Target sequence, an acyl-CoA thioesterase from Actinomycetes: MSSSVHGEPRIRVPLRWRDLDHQGHVYHATMLTLLDEARTQWLSESIGVQSADTYVVARIEIDYLAEVTMECQEIEVTFGVSRVGRRSITTDELVTSPDGVELARAAVVVVLWDRDGHHSRELTATERTRAQQWLPTNSEVEFHA

Starting antibody Fv sequences: VH: QVQLVQSGAELKKPGSSVKVSCKASGYKFKLYAMNWVKQAPGQGLEWIGRITARNDKTHYNQDFKDKATLTVDKSTNTAYMELSSLRSEDTAVYYCARQYSIGLEDWGQGTLVTVSS VL: DIQMTQSPSTLSASVGDRVTITCKASENVFLLLSWYQQKPGKAPKLLIYGIPFLHTGVPSRFSGSGSGTDFTLTISSLQPDDFATYYCGQSSNQTTTFGQGTKVEVK

Computed backbone of the complex, before any changes:
């Protein structure tokens, strides 16, 4: 039985004092590290990419929309999928505080990686099937005969 | 379990004011924002504003900037909306709604405010 | 401010029909698009957030799709419980705006 139901799109990342710079803010480069923590978890749970060494990030576009301080205590990253390629997945990543303040928006190109061969690899059938379930396209658009 | 319980219906005269309460339970009140939404009879939803319970920061719909005042009492986990200088077009059901991430996940039962002479 | 335009305003349908409601934003709203259901005399309920993601307890016959500015709510097989008014809502730029609503009523 096939289902269009995707997994949980929201990953929470607690902030630690070590995540703050000397002015008490999350430094822009540290934000990328927090996103990577969330993305690794999301890929494992939702797509089936089992470890961080089986993908690489090829491109990140990010807009920083508000300061992040320890007042948040944690951030929440909401994942969407905008494209599924042969060797890649493009994500949309929305960063919010618990009370709904929009902190950052990112678009990320994730390329699947063959660690032993030191090159990109194709998505497995399972990875492709799961990733396609995350696409926001209308499922009735296609008639499969 | 999250609950938002609003104060009862109000009948008011033009020119007066009203303060609607929204008592929250079942979550850490200080961690989330409370939104207020107007629905006039037979009409759609109109966002009034939100208040972030952690720091009392407010954002208002421009149309309500001089009409509504949003506050919170963190000791009682209660949000308030005060409407001033009431007129007949302020007759509506007013909802409080907790913002969880990017959606208004939990809604109060609504408070009918009727303004008539 | 971001304007949200829904169509149609009213839709007559029968149980079992496929129902499609559209929502257009005046600018890109990223993932910050949600859908709400409201029955007469009741508060709205969140159905869908983040474009396609079903809120807890929402039946799988509901689906959301779209991106950027153009969004669609679909009910694959309308049930008696689904006669209601539906609103899209966006939460970009620290504000919330709603579409004007779509009433789904018995044909």
């Amino acid at each position: 039985m096939s289902s269009s139901v995707h997994g949980e799109p929201r990953i929470r990342v607690p902030l630690r004092w070590r995540d703050l710079d000397h002015q008490g803010h999350v430094y822009h480069a540290t934000m990328l590290t927090l996103l990577d923590e969330a993305r690794t978890q999301w890929l494992s749970e939702s797509i089936g990419v089992q470890s961080a060494d089986t993908y690489v990030v090829a491109r990140i576009e990010i807009d920083y929309l508000a300061e992040v301080t320890m007042e948040c205590q944690e951030i929440e990253v909401t994942f969407g999928v905008s494209r599924v390629g042969r060797r890649s997945i493009t994500t949309d990543e929305l960063v919010t505080s618990p009370d709904g303040v929009e902190l950052a928006r990112a678009a990320v190109v994730v390329v699947l990686w063959d660690r032993d061969g030191h090159h990109s690899r194709e998505l497995t059938a399972t990875e492709r099937t799961r990733a396609q379930q995350w696409l926001p396209t209308n499922s009735e658009v296609e008639f499969h005969a | 379990q999250v609950q938002l319980v609003q104060s009862g219906a109000e009948l008011k005269k033009p020119g007066s004011s009203v303060k609607v309460s929204c008592k929250a339970s079942g979550y850490k009140f200080k961690l989330y924002a409370m939104n207020w939404v107007k629905q006039a009879p037979g009409q759609g939803l109109e966002w009034i504003g939100r208040i972030t319970a952690r720091n009392d920061k407010t954002h208002y719909n421009q149309d309500f900037k001089d009409k509504a005042t949003l506050t919170v009492d963190k000791s009682t986990n209660t949000a308030y909306m005060e409407l001033s200088s009431l007129r007949s077009e302020d007759t509506a059901v007013y909802y409080c709604a907790r913002q969880y991430s990017i959606g208004l996940e939990d809604w109060g039962q609504g408070t009918l405010v009727t303004v008539s002479s | 401010d971001i304007q949200m335009t829904q169509s149609p305003s009213t839709l007559s349908a029968s149980v079992g029909d496929r129902v499609t409601i559209t929502c257009k934003a005046s600018e890109n709203v990223f993932l910050l698009l949600s859908w709400y259901q409201q029955k007469p005399g009741k508060a709205p309920k969140l159905l869908i957030y983040g474009i396609p993601f079903l809120h807890t307890g929402v039946p799988s016959r509901f689906s959301g799709s779209g991106s950027g500015t153009d969004f669609t709510l679909t009910i694959s097989s309308l049930q008696p419980d689904d006669f209601a008014t539906y609103y899209c809502g966006q939460s970009s730029n620290q504000t919330t705006t709603f579409g004007q609503g779509t009433k789904v009523e018995v044909k």

The site centres on target strands, where hydrophobic L94 lies among the charged R10, R12, E76, D92 and R105. The heavy chain also reaches the target's P98–D99 loop, while the light chain extends toward both ends of the target sequence. Residues are numbered sequentially along each chain. All structures and binding effects described here come from computation, not experiment.

## Trial 1: heavy-chain Y100R

In CDR-H3, Y100 rests against target R10 and R12 and hydrogen-bonds to R12. Arginine is predicted to improve binding, and this variant becomes the current lead. The new side chain still touches R10 and forms a salt bridge with target E76, which probably outweighs repulsion from the nearby arginines.

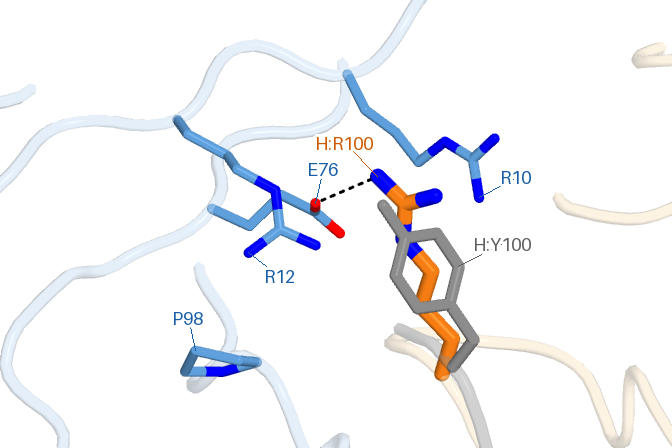
Heavy-chain Y100R, with the old side chain gray, the new one orange, and target R10, R12, E76 and P98 blue. The close-ups each come from a single predicted structure, whose polar contacts are dashed; some don't hold up in repeat predictions, and the text doesn't count them.

## Trial 2: light-chain F53N

The ring of F53, in CDR-L2, lies against target H6, P9 and W134. With asparagine, the modelled interface deteriorates, so the lead stands. Only the P9 contact survives, suggesting a cost to leaving H6 and W134 uncovered.

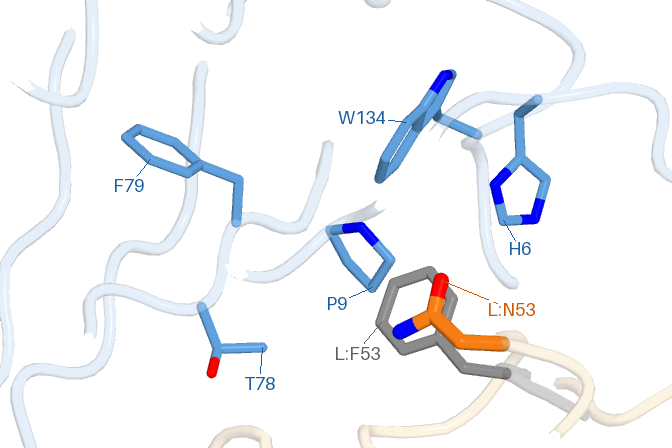
Light-chain F53N beside target H6, P9 and W134.

## Trial 3: heavy-chain R54H + light-chain H55Y + N93G

Heavy-chain R54 (CDR-H2) touches target E71 and C72 and pairs with D99. Light-chain H55 (CDR-L2) has no stable partner, and N93 (CDR-L3) makes a backbone hydrogen bond to target E102. The combination is predicted to bind more weakly and is dropped.

Histidine retains only E71, tyrosine finds no steady contact, and glycine merely grazes E102. Heavy-chain R50 takes over the D99 salt bridge, and the loss cannot be assigned to any one mutation.

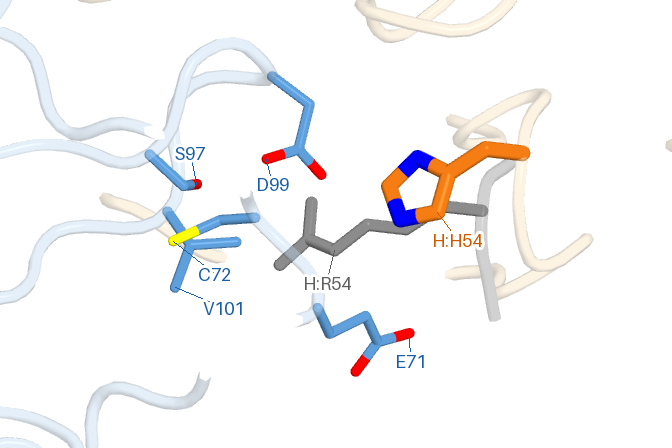
Heavy-chain R54H near target E71, C72 and D99.

## Trial 4: heavy-chain L31K + R54H + light-chain F53N

Heavy-chain L31 (CDR-H1) bonds backbone to backbone with target D99, while heavy-chain R54 and light-chain F53 start with the contacts described above. Predicted binding is essentially unchanged, and the lead stays.

Lysine pairs with target E74 and touches P98, though it nears positive R12. Histidine hydrogen-bonds to target E71, and asparagine to H6. Gains and losses may cancel.

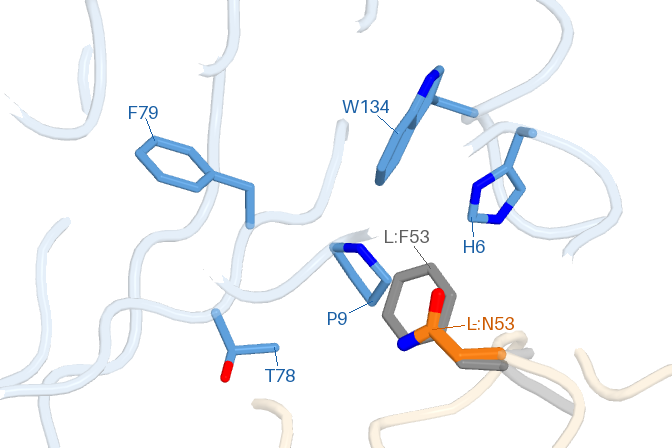
Light-chain F53N with target H6, P9 and W134.

## Trial 5: light-chain P52I + F53N + S92K

In CDR-L2, P52 touches target P136 and F53 covers H6, P9 and W134. In CDR-L3, S92 hydrogen-bonds to target R105. Together the mutations are predicted to boost binding greatly, and all are carried forward.

Isoleucine spans target H6, W134 and P136, asparagine hydrogen-bonds to H6 and touches P9, and lysine lies against R105 despite their like charges. Isoleucine plausibly replaces the packing that phenylalanine supplied, although its contribution is not isolated.

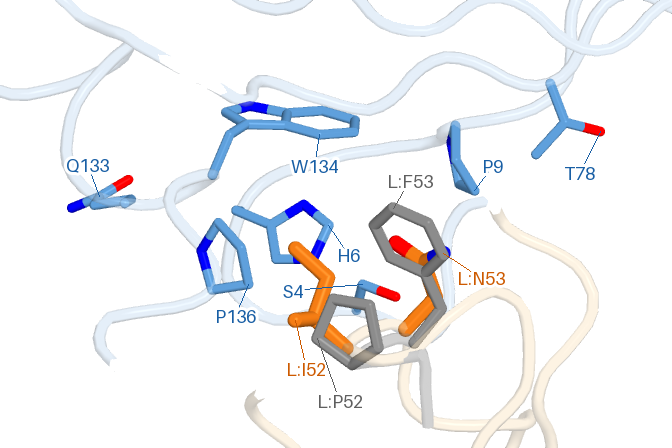
Light-chain P52I + F53N among target H6, P9, W134 and P136.

## Trial 6: light-chain L54Y

The backbone of L54, in CDR-L2, hydrogen-bonds to target S3 and S4. Tyrosine is predicted to impair binding severely and is rejected. It touches target V5 instead, and light-chain N53 loses its bond to H6. The bulky ring may displace the target's N-terminal segment.

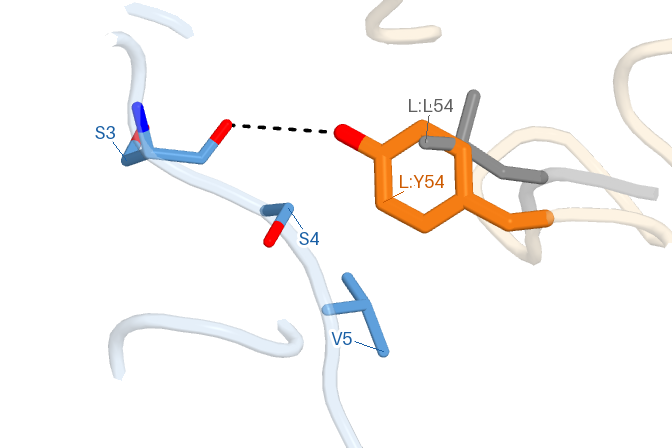
Light-chain L54Y beside target S3, S4 and V5.

## Trial 7: heavy-chain L31K

This mutation now comes alone, replacing the leucine whose backbone bonds to target D99. The modelled interface improves, giving a new lead. Lysine forms a salt bridge with target E74 and leans on P98, while light-chain L54 and G57 gain contacts with target S3. Charge pairing, which leucine cannot offer, is the likely benefit.

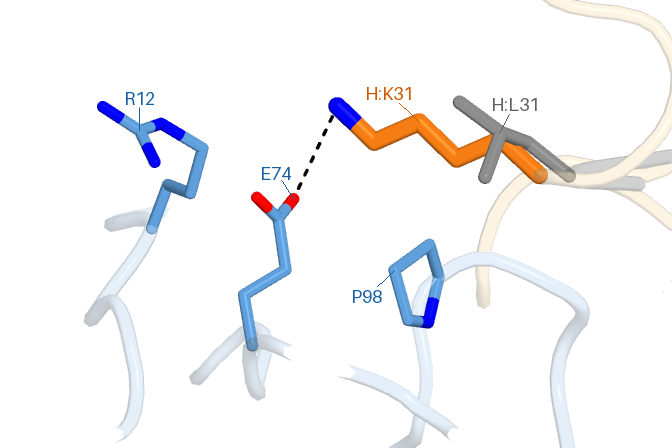
Heavy-chain L31K near target R12, E74 and P98.

## Trial 8: light-chain N93Y

In the current lead, N93 hydrogen-bonds to target R105 and, through its backbone, to E102. Tyrosine makes little predicted difference and is not adopted. The backbone bond persists without the R105 bond, which therefore seems dispensable.

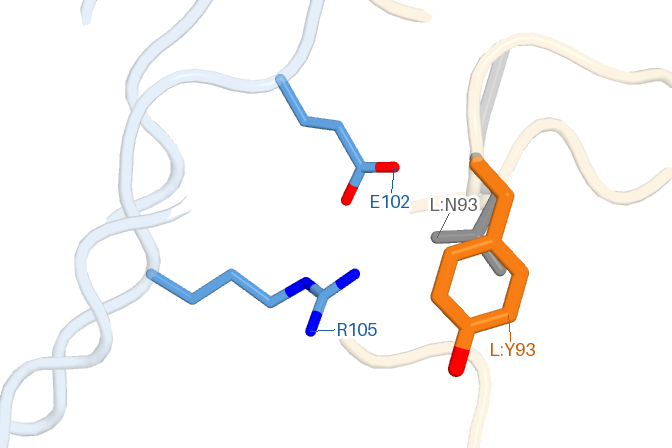
Light-chain N93Y with target E102 and R105.

## Trial 9: heavy-chain Y32L

Y32, in CDR-H1, sits against target P98. Modelled binding holds level, so tyrosine stays. Leucine only brushes target D99, and CDR-H3 gains a contact with T96 while losing others with P98 and T78. The contacts do not explain why these losses cost so little.

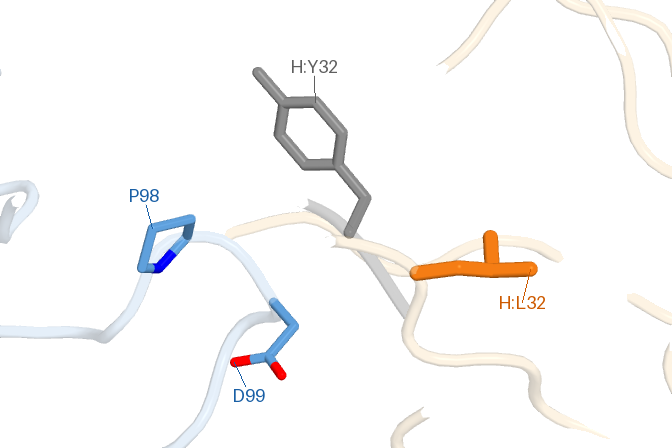
Heavy-chain Y32L beside target P98 and D99.

## Trial 10: light-chain H55Y

H55 now makes a backbone hydrogen bond to target S3. The variant is predicted to bind about as well as the lead, which is retained. Tyrosine keeps that bond, presumably because it needs no particular side chain, although light-chain L54 and G57 lose their S3 contacts.

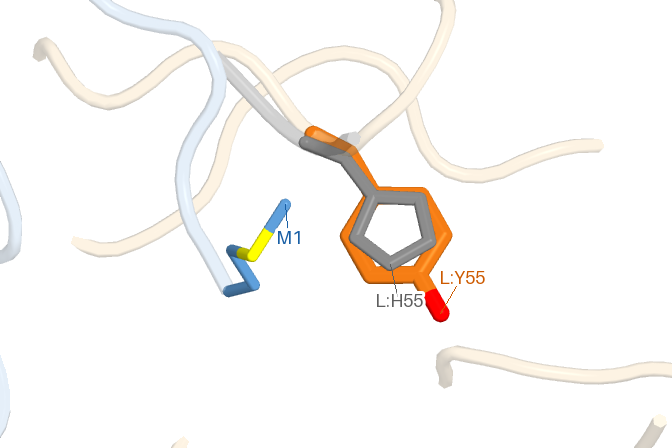
Light-chain H55Y near target M1.

## Trial 11: light-chain L31N

Light-chain L31, in CDR-L1, presses against target D92. The modelled interface deteriorates sharply, and the mutation is discarded. Asparagine only skims target T78 and L94, and neighbouring light-chain F30 loses contact with D92 and E93. Leucine's nonpolar bulk may help seat this loop on the strands.

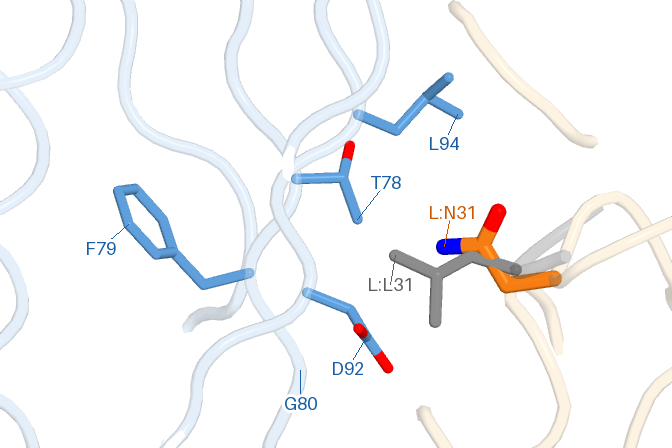
Light-chain L31N over target T78, D92 and L94.

## Trial 12: light-chain L31G

The same leucine, lying against target D92, now loses its side chain entirely. Glycine is predicted to diminish binding greatly, so leucine remains. The position makes no lasting contact, and heavy-chain bonds around target E71 and D99 rearrange. Both replacements point to a need for hydrophobic volume here.

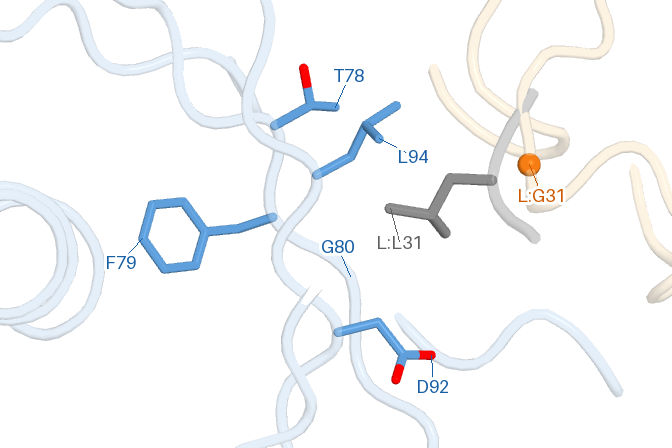
Light-chain L31G over target T78, D92 and L94.

## Trial 13: light-chain L54Q

L54 touches target S3 and S4, with a backbone bond to S4. Glutamine leaves predicted binding much the same and is not kept. It preserves the backbone bond and adds further hydrogen bonding to S4. Unlike tyrosine, a flexible side chain apparently fits without disrupting this pairing.

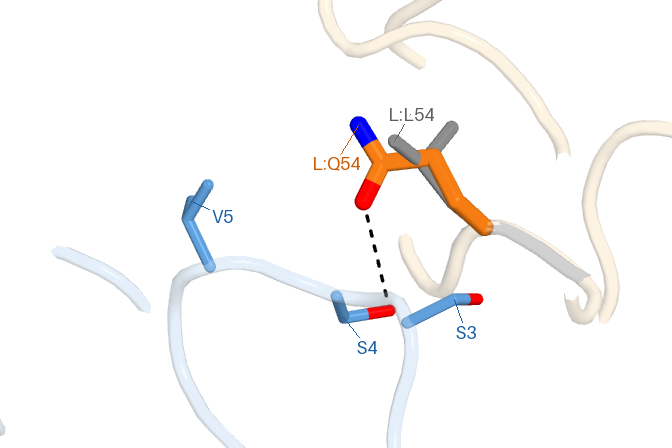
Light-chain L54Q beside target S3, S4 and V5.

## Trial 14: light-chain F30P

F30, in CDR-L1, spreads across target D92, E93, L94 and R105. The proline variant is predicted to bind more weakly and is set aside. Proline reaches only R105, which light-chain K92 no longer touches. Losing the broad aromatic surface is the probable cause.

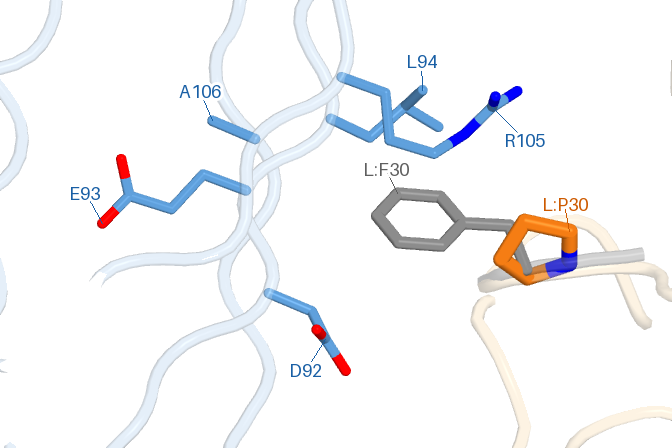
Light-chain F30P with target D92, E93, L94 and R105.

## Trial 15: light-chain T56N

T56, in CDR-L2, makes only glancing contact with target M1 and S3. The modelled interface neither improves nor deteriorates appreciably, and the lead is unchanged. Asparagine is similarly peripheral, which probably explains the tolerance.

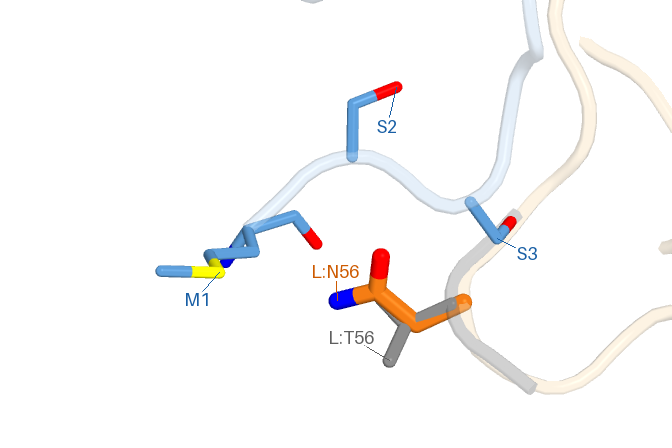
Light-chain T56N near target M1, S2 and S3.

## Trial 16: heavy-chain K31I + R100Y + light-chain N93G

Heavy-chain K31 and R100 form salt bridges with target E74 and E76, respectively, and light-chain N93 bonds to E102 and R105. The combination is predicted to bind far more weakly and is rejected.

Isoleucine contacts target P98 and D99, tyrosine hydrogen-bonds to R12 and E76, and glycine keeps the E102 backbone bond. Both salt bridges disappear, a likely cause given trials 1 and 7, though each mutation's share is unknown.

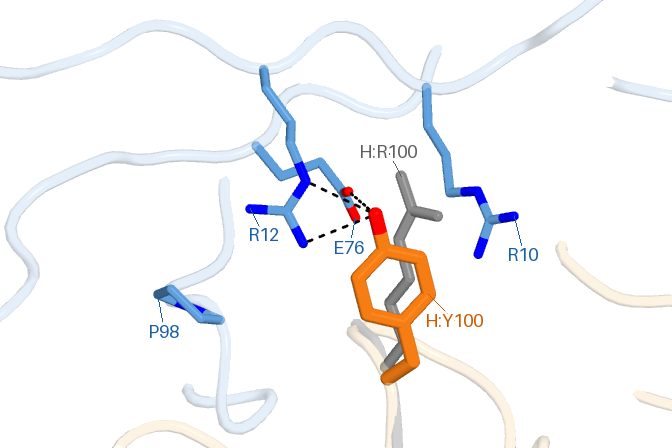
Heavy-chain R100Y among target R10, R12, E76 and P98.

## The resulting design

The best design carries heavy-chain L31K + Y100R and light-chain P52I + F53N + S92K. It is predicted to bind far more tightly than the starting antibody, and its interface is modelled with confidence.

Final sequences: VH: QVQLVQSGAELKKPGSSVKVSCKASGYKFKKYAMNWVKQAPGQGLEWIGRITARNDKTHYNQDFKDKATLTVDKSTNTAYMELSSLRSEDTAVYYCARQRSIGLEDWGQGTLVTVSS VL: DIQMTQSPSTLSASVGDRVTITCKASENVFLLLSWYQQKPGKAPKLLIYGIINLHTGVPSRFSGSGSGTDFTLTISSLQPDDFATYYCGQSKNQTTTFGQGTKVEVK

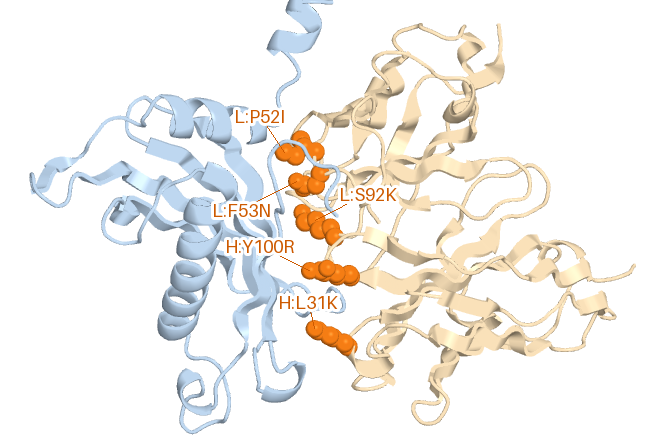
The final complex, with the target pale blue, the binder pale orange, and side chains that differ from the start as orange spheres.

## What the target wants

On the heavy chain, the predictions favor long, positively charged side chains at positions 31 and 100, where they reach target E74 and E76. On the light chain, they favor an aromatic ring at 30 and leucine-like bulk at 31, over the strand carrying target D92 and L94. Light-chain I52, N53 and K92 are favored as a set, with isoleucine covering target H6, W134 and P136 and asparagine bonding to H6.

Light-chain position 54 accepts leucine or glutamine, both of which preserve backbone bonding to target S4. The single substitutions tried at heavy-chain 32 and light-chain 55, 56 and 93 make little predicted difference. The models argue against giving up the salt bridges to target E74 and E76 and, on the light chain, against proline at 30, a small or polar residue at 31, tyrosine at 54, or F53N on its own.